User: The target is a bacterial ABM domain-containing protein: MRIIRVSYTVQQDYVDTNKRNIEKVMNDLRELNHPGMKYASFLEPDGKTFMHFAMYPDEQTLQILNNLPSFITFRKALKESMPEVPPKSVDLSLVASAYELWPGLKID
The starting nanobody, numbered sequentially, is: QVQLQESGGGLVQAGGSLRLSCAASGSIAGFKFITWYRQAPGKQREWVATMLGNGVTVYASSVEGRFTLSRDNAKNTVYLQMNSLKPEDTAVYYCNLIQRRVQYWGQGTQVTVSS

This is the structural model for those sequences.
């Protein structure tokens, strides 16, 4: 199980571009429809700080995302945009959940 | 419209090998994802392996090192080579293709691994 939070702040004029790039990644992930991959992107009240939250049942599921062309393009474009606060990745541990995170899916 | 047909399943003893085929009725050269899933009786469908459109292959931890994806674009066919088979690999195996925003499924092929 891998649970990852990434936070970063983009320049104001990059916000709409970043949203479009995220949408391309999300479209690819919806088409893939991997039963264990959970990935969402959120925007903080300042309108330019993004937080991505992802859960993967294993390391191999994470490697799908890392090799996805839309994700590679997204990360490259974000780096080139010179974000005000660079991406910081944090690995999380599950404490508890009020519902099954993967209903009917076998997690090792 | 693309149709997928799986073949190559059967009964094999533990430690044995099988090669599954997924033949497409049209070109697969423009695929976005080719995925094998498996489903044992009474269980949820399990992801096995994916080939991305750039040719990168990724495998579930339960099969990595034992299973290999490959393709033959001239035959519009994807292969799953399954080595060192275990009773836990017993399932119906399904081929899935994502191409031009459309999802295609095969009918499935049974793999049974006896101990």
């Amino acid at each position: 199980m891998r649970i990852i939070r990434v936070s970063y702040t983009v320049q104001q004029d990059y916000v709409d571009t970043n949203k479009r790039n995220i949408e391309k990644v999300m479209n690819d992930l919806r088409e893939l429809n991997h039963p264990g991959m959970k990935y969402a992107s959120f925007l903080e009240p300042d309108g330019k700080t993004f937080m991505h939250f992802a859960m993967y049942p294993d390391e191999q599921t994470l490697q799908i995302l890392n090799n996805l062309p839309s994700f590679i393009t997204f990360r490259k474009a974000l780096k080139e945009s010179m974000p005000e606060v660079p991406p910081k990745s944090v690995d999380l541990s599950l404490v508890a959940s009020a519902y099954e995170l993967w209903p009917g899916l076998k997690i090792d | 419209q693309v149709q997928l047909q799986e073949s190559g399943g059967g009964l094999v003893q533990a430690g044995g090998s099988l090669r599954l085929s997924c033949a497409a009725s049209g070109s697969i050269a423009g695929f976005k994802f080719i995925t094998w899933y498996r489903q044992a009786p009474g269980k949820q469908r399990e992801w096995v392996a994916t080939m991305l459109g750039n040719g990168v292959t990724v495998y579930a931890s339960s099969v990595e090192g034992r299973f290999t994806l490959s393709r033959d674009n001239a035959k519009n066919t994807v292969y799953l080579q399954m080595n060192s088979l275990k009773p836990e690999d017993t399932a119906v195996y399904y081929c899935n293709l994502i191409q031009r925003r459309v999802q295609y499924w095969g009918q499935g092929t049974q793999v049974t691994v006896s101990s």

Reply: All structures and outcomes here are computed, not measured.

User: Is the N54S variant predicted to bind more tightly?

Reply: No, predicted binding is essentially unchanged, so the parent sequence stays. In the binder's CDR2, Asn54 hydrogen-bonds to the backbone of target Asn67. The shorter serine makes no lasting contact, suggesting that this bond is dispensable.

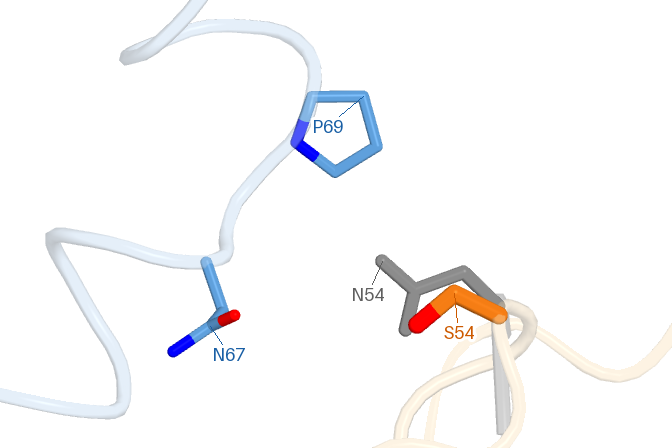
N54S near target Asn67 and Pro69, with the old side chain gray, the new one orange and target residues blue. Here and below, any dashes link polar atoms that lie close in one sampled model; some don't hold up in repeat predictions, and the text doesn't count them.

User: Should I98V with R101G go into affinity maturation?

Reply: Yes, the pair boosts predicted binding and is carried forward. In CDR3, Val98 rests against target Glu31 as isoleucine does, while position 101 only grazes it before and after. Binder Tyr37 and Gln103 gain hydrogen bonds to the backbone of target Leu32 and Glu31, respectively. Smaller side chains may let the binder settle closer, but neither mutation can be credited alone.

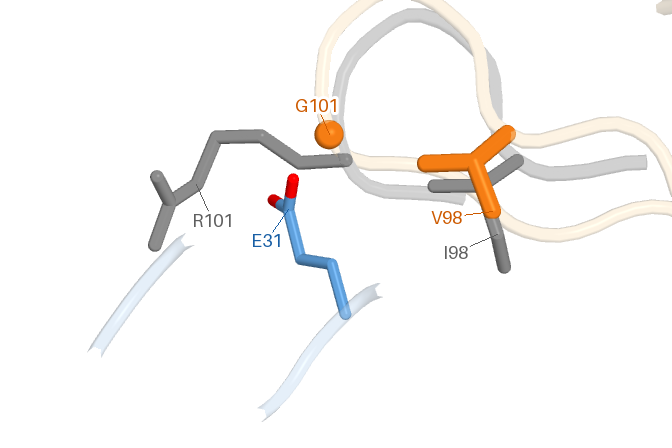
I98V and R101G beside target Glu31.

User: How does K32R affect recognition?

Reply: Predicted recognition suffers, so lysine stays. In CDR1, both residues form salt bridges with target Asp28 and Glu31, but only lysine also packs against Asp28. Arginine's broad, flat tip may fit less snugly.

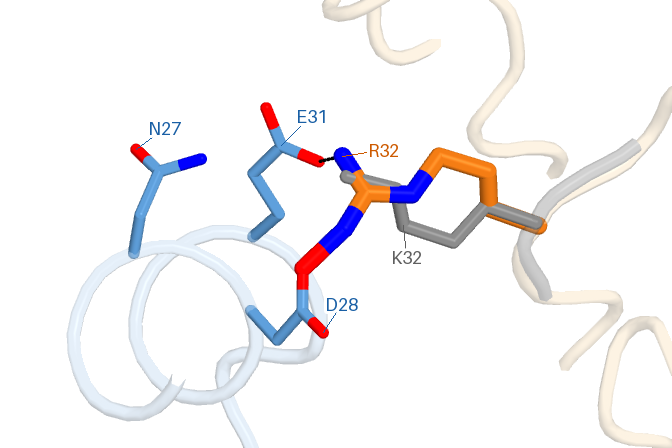
K32R with target Asn27, Asp28 and Glu31.

User: Does F33I with N54L bind more tightly than the parent sequence?

Reply: No, predicted binding is far weaker, and the pair is dropped. CDR1's Phe33 nestles among target Asp28, Glu31, Leu32 and Leu68, whereas binder Asn54 now only brushes target Asn67 and Pro69. The variant cannot be placed reliably. Losing the ring is a plausible cause, though Leu54 could contribute.

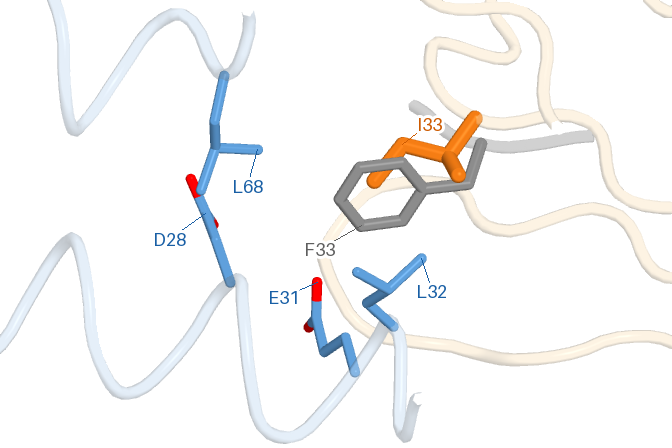
F33I, overlaid on the earlier design's pose, with target Asp28, Glu31, Leu32 and Leu68.

User: Should F33I with Y59S go forward?

Reply: No, it severely undermines predicted binding, again leaving no dependable pose. CDR2's Tyr59 hardly reaches target Gln60. The shared F33I is the likelier culprit, perhaps because isoleucine cannot cover the ring's patch, but it is not tested alone.

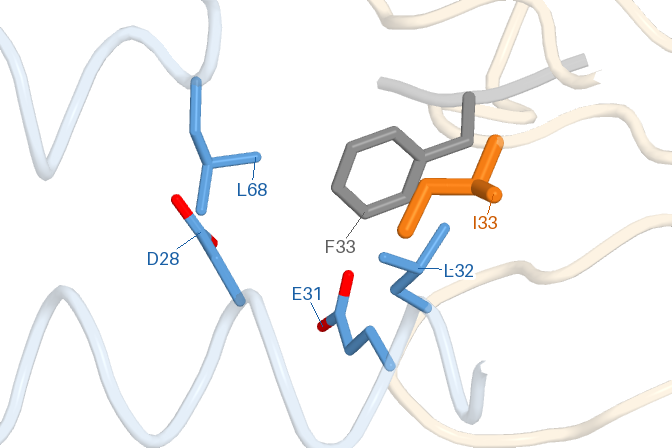
F33I with target Asp28, Glu31, Leu32 and Leu68.

User: What does V58P do to recognition?

Reply: Predicted recognition looks essentially the same, and valine stays. This CDR2 position keeps touching target Ile64 and trades target Gln60 for Gln63. Both side chains are compact and nonpolar, which may make them interchangeable here.

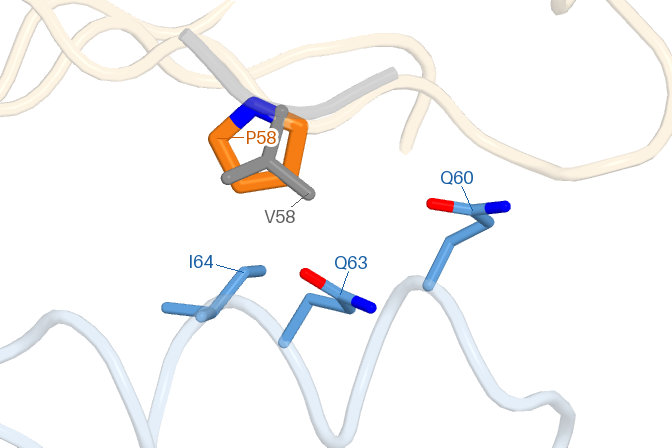
V58P with target Gln60, Gln63 and Ile64.

User: Does V58L tighten binding?

Reply: Yes, it is predicted to bind more tightly and joins the parent sequence. Leucine also trades target Gln60 for Gln63 while keeping Ile64. Since proline does that without benefit, the gain may come from leucine's longer reach, or from binder Ser61, which now touches and hydrogen-bonds to target Asp58.

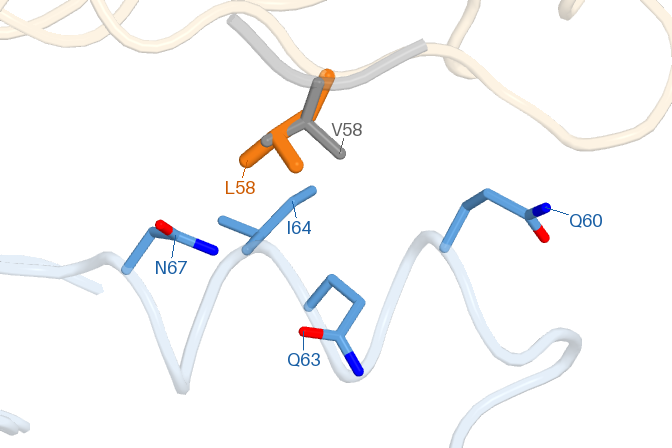
V58L with target Gln60, Gln63, Ile64 and Asn67.

User: Does V98L belong in affinity maturation?

Reply: No, predicted binding falls sharply. Leucine still meets target Glu31, but binder Lys32 loses its packing against target Asp28. The contacts hardly explain so large a drop. Valine and isoleucine both branch next to the backbone, a shape this position may prefer.

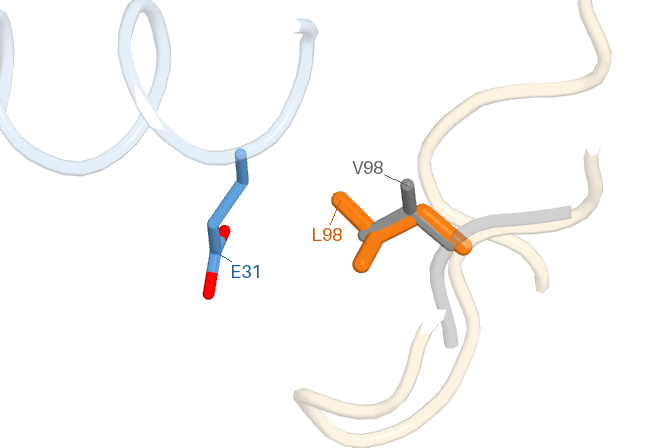
V98L beside target Glu31.

User: How does V56I affect recognition?

Reply: Predicted recognition is about the same, so valine remains. Either residue at this CDR2 position leans against target Asn67, and the extra carbon finds no new partner.

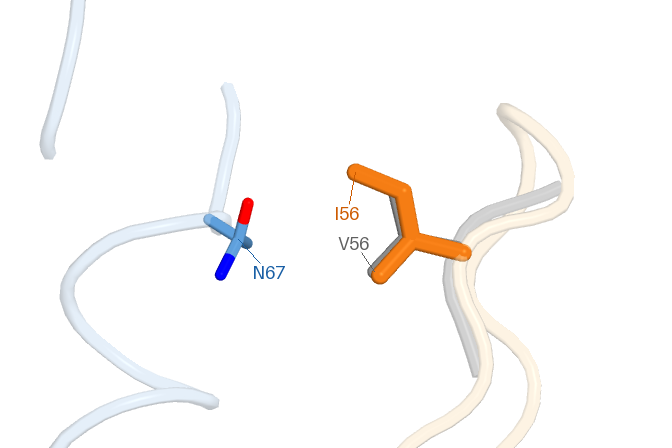
V56I beside target Asn67.

User: Is L58W a tighter binder than the parent sequence?

Reply: No, predicted binding is much weaker, and leucine is kept. Leu58 fits against target Gln63 and Ile64, whereas tryptophan yields no trustworthy pose. Its double ring is probably too bulky for a site that accepts valine, proline and leucine.

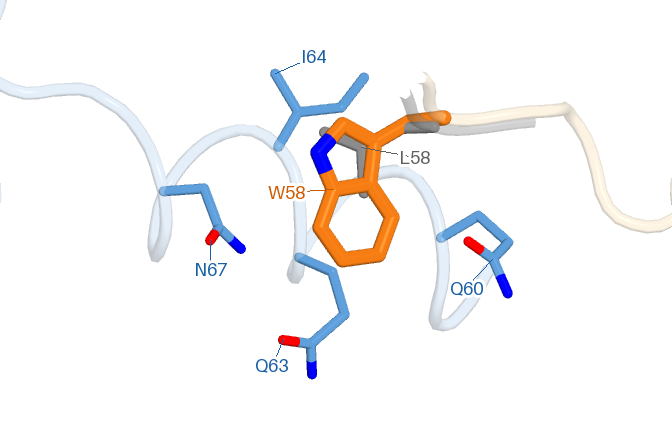
L58W with target Gln60, Gln63, Ile64 and Asn67.

User: Should T50M with G101L be adopted?

Reply: No, the pair undermines predicted binding. CDR2's Thr50 only skims target Leu32, while methionine presses against both Leu32 and Ile64. Binder Leu101 packs against target Glu31, which glycine scarcely reaches. Despite further gains elsewhere, binder Tyr37 and Ser61 lose their hydrogen bonds to target Leu32 and Asp58, respectively. Added bulk at either position may shift the binder.

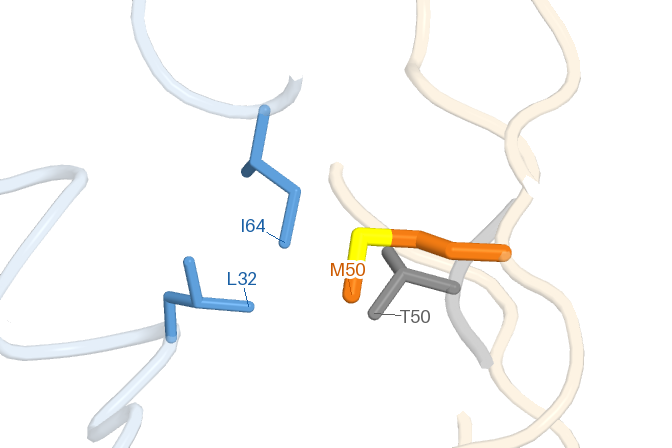
T50M with target Leu32 and Ile64.

User: What happens to recognition with T35R?

Reply: Predicted recognition barely changes, so threonine stays. CDR1's Thr35 just grazes target Leu32, while arginine lies against it and hydrogen-bonds to its backbone. Binder Leu52 and Asn54 gain contacts too, but Tyr37 and Ser61 lose hydrogen bonds and Lys32 loses packing. The gains and losses appear to cancel.

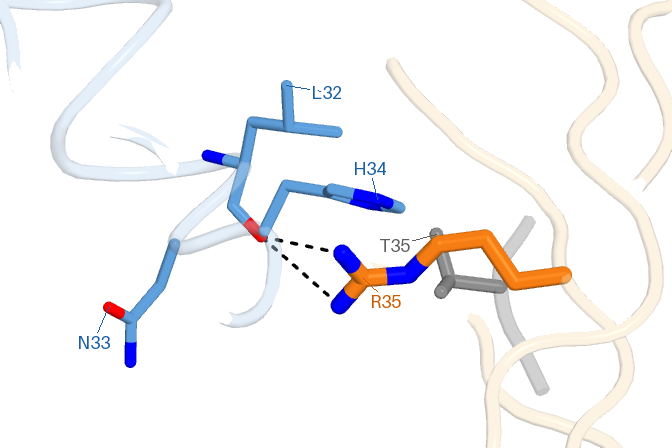
T35R with target Leu32, Asn33 and His34.

User: With Leu58 in the binder, does K32R bind more tightly?

Reply: No, predicted binding is again weaker, and lysine remains. Arginine keeps the salt bridges to target Asp28 and Glu31 but gives up packing against Asp28, and binder Ser61 loses packing against target Asp58. Matching the charge seems insufficient.

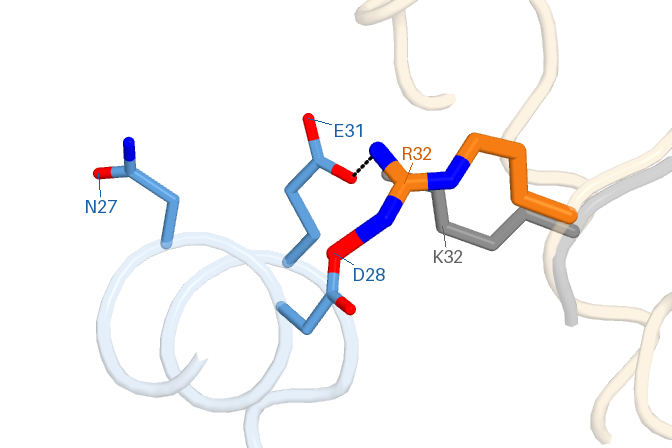
K32R with target Asn27, Asp28 and Glu31.

User: Should F33V with Q103G go into affinity maturation?

Reply: No, predicted binding drops steeply, with no convincing pose. The mutations remove both the binder's Phe33 ring and the Gln103 side chain, at a position that hydrogen-bonds to the backbone of target Glu31. Either loss could matter, although every variant lacking Phe33 fares this way.

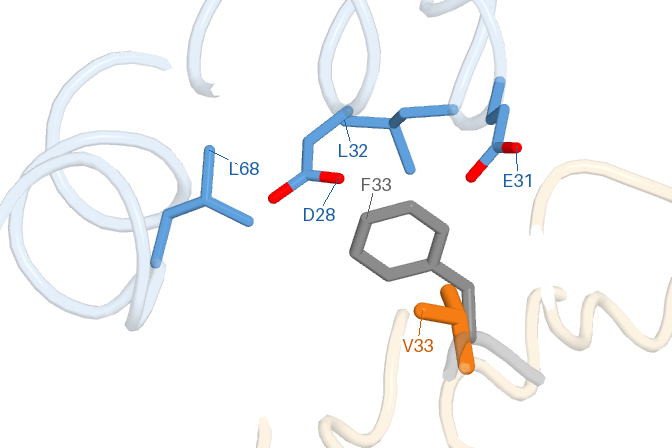
F33V, overlaid on the earlier design's pose, with target Asp28, Glu31, Leu32 and Leu68.

User: How does T50S with Q103N affect recognition?

Reply: Predicted recognition improves, and both enter the parent sequence. Binder Ser50 skims target Leu32 as threonine does, and binder Asn103 preserves the hydrogen bond to target Glu31's backbone. Framework Glu46 newly touches target Leu105. Shorter side chains may allow a closer fit, but this step cannot separate their contributions.

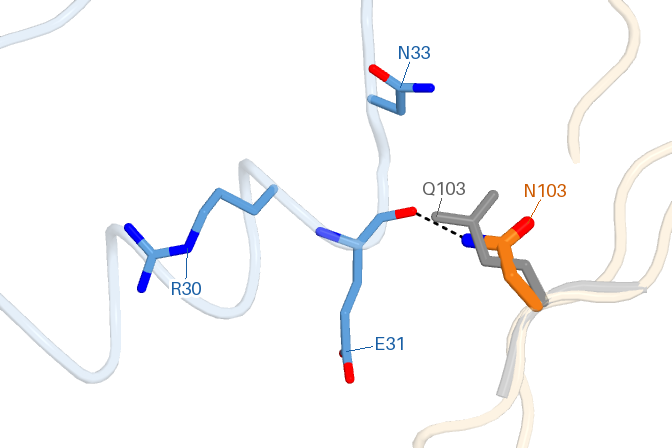
Q103N with target Arg30, Glu31 and Asn33.

User: Does V56I with N103D bind more tightly?

Reply: No, predicted binding weakens, and the pair is set aside. Binder Ile56 still touches target Asn67, but binder Asp103 loses the bond to target Glu31 and holds no stable contact. Since V56I alone is neutral in an earlier step, aspartate is the likelier cause. It lacks asparagine's hydrogen-bond donor and brings negative charge near a glutamate.

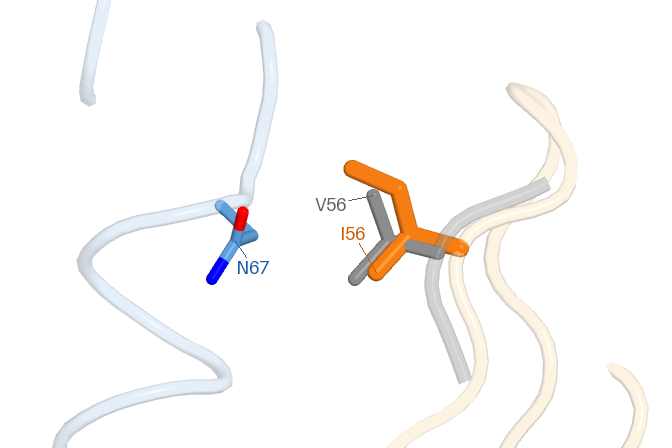
V56I beside target Asn67.

User: Is G53S worth taking forward?

Reply: It is optional, as predicted binding seems unaffected, and glycine stays. CDR2's Gly53 has no persistent target contact, and serine merely brushes target Pro69, probably too lightly to matter.

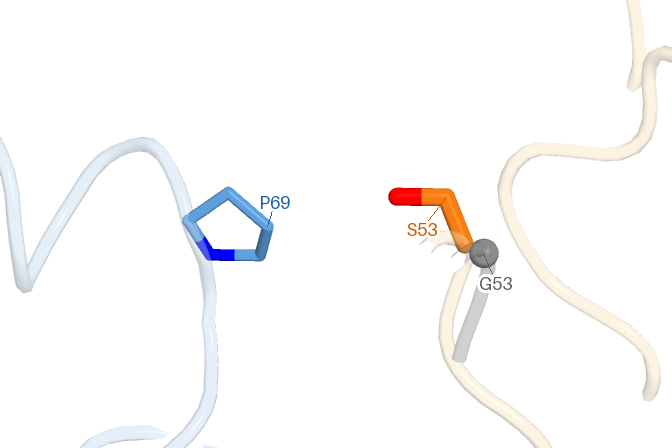
G53S near target Pro69.

User: What does T35L with Y59L do to recognition?

Reply: Predicted recognition suffers greatly, so neither is kept. Binder Leu35 packs against target Leu32 more than threonine does, while position 59 still barely reaches target Gln60. Binder Gln44 gains contact with target Gly104, but binder Tyr37 loses its hold on target Asn33 and Pro35, and binder Glu46 leaves target Leu105. Either mutation might disturb these framework contacts.

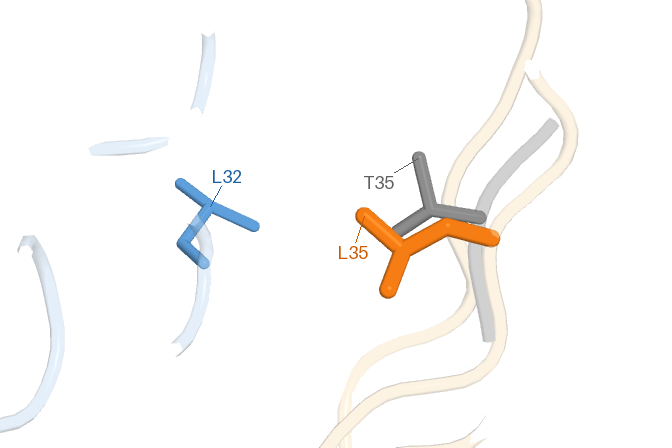
T35L beside target Leu32.

User: Which design comes out best, and what does this target want?

Reply: The best carries T50S, V58L, I98V, R101G and Q103N. It is predicted to bind far better than the start, with moderate confidence in its interface: QVQLQESGGGLVQAGGSLRLSCAASGSIAGFKFITWYRQAPGKQREWVASMLGNGVTLYASSVEGRFTLSRDNAKNTVYLQMNSLKPEDTAVYYCNLVQRGVNYWGQGTQVTVSS

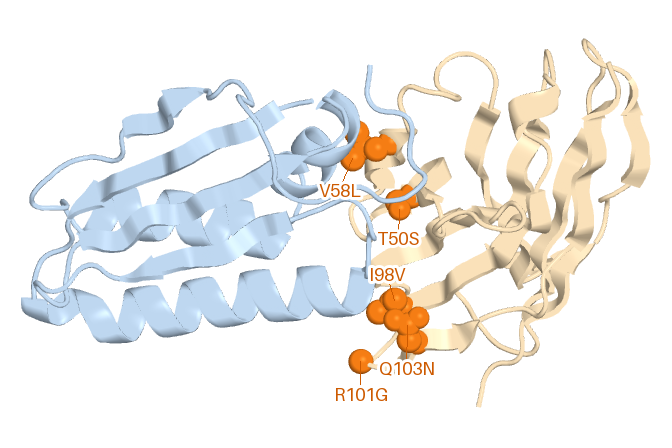
The final complex, with the target pale blue, the binder pale orange and the changed side chains as orange spheres.

The predictions favor keeping the binder's Lys32 against target Asp28 and Glu31, and its aromatic Phe33 across those residues, Leu32 and Leu68. They favor leucine at binder position 58 against target Gln63 and Ile64, valine at 98, and a neutral amide at 103 bonding to target Glu31's backbone. Small residues at binder positions 50 and 101 accompany gains, though only in paired mutations.

The binder's framework also carries the modelled interface: Tyr37 bonds to the backbone of target Leu32 and Asn33, Trp47 lies against target His34, Gln60 and Ile64, and Ser61 bonds to target Asp58. Binder positions 53, 54 and 56 tolerate the conservative changes tried.

The predictions argue against Arg32, Trp58 and Leu98 in the binder, and probably against Asp103 or replacing Phe33 with a smaller branched residue. They give little support to adding bulk for extra contacts when existing hydrogen bonds are lost in exchange.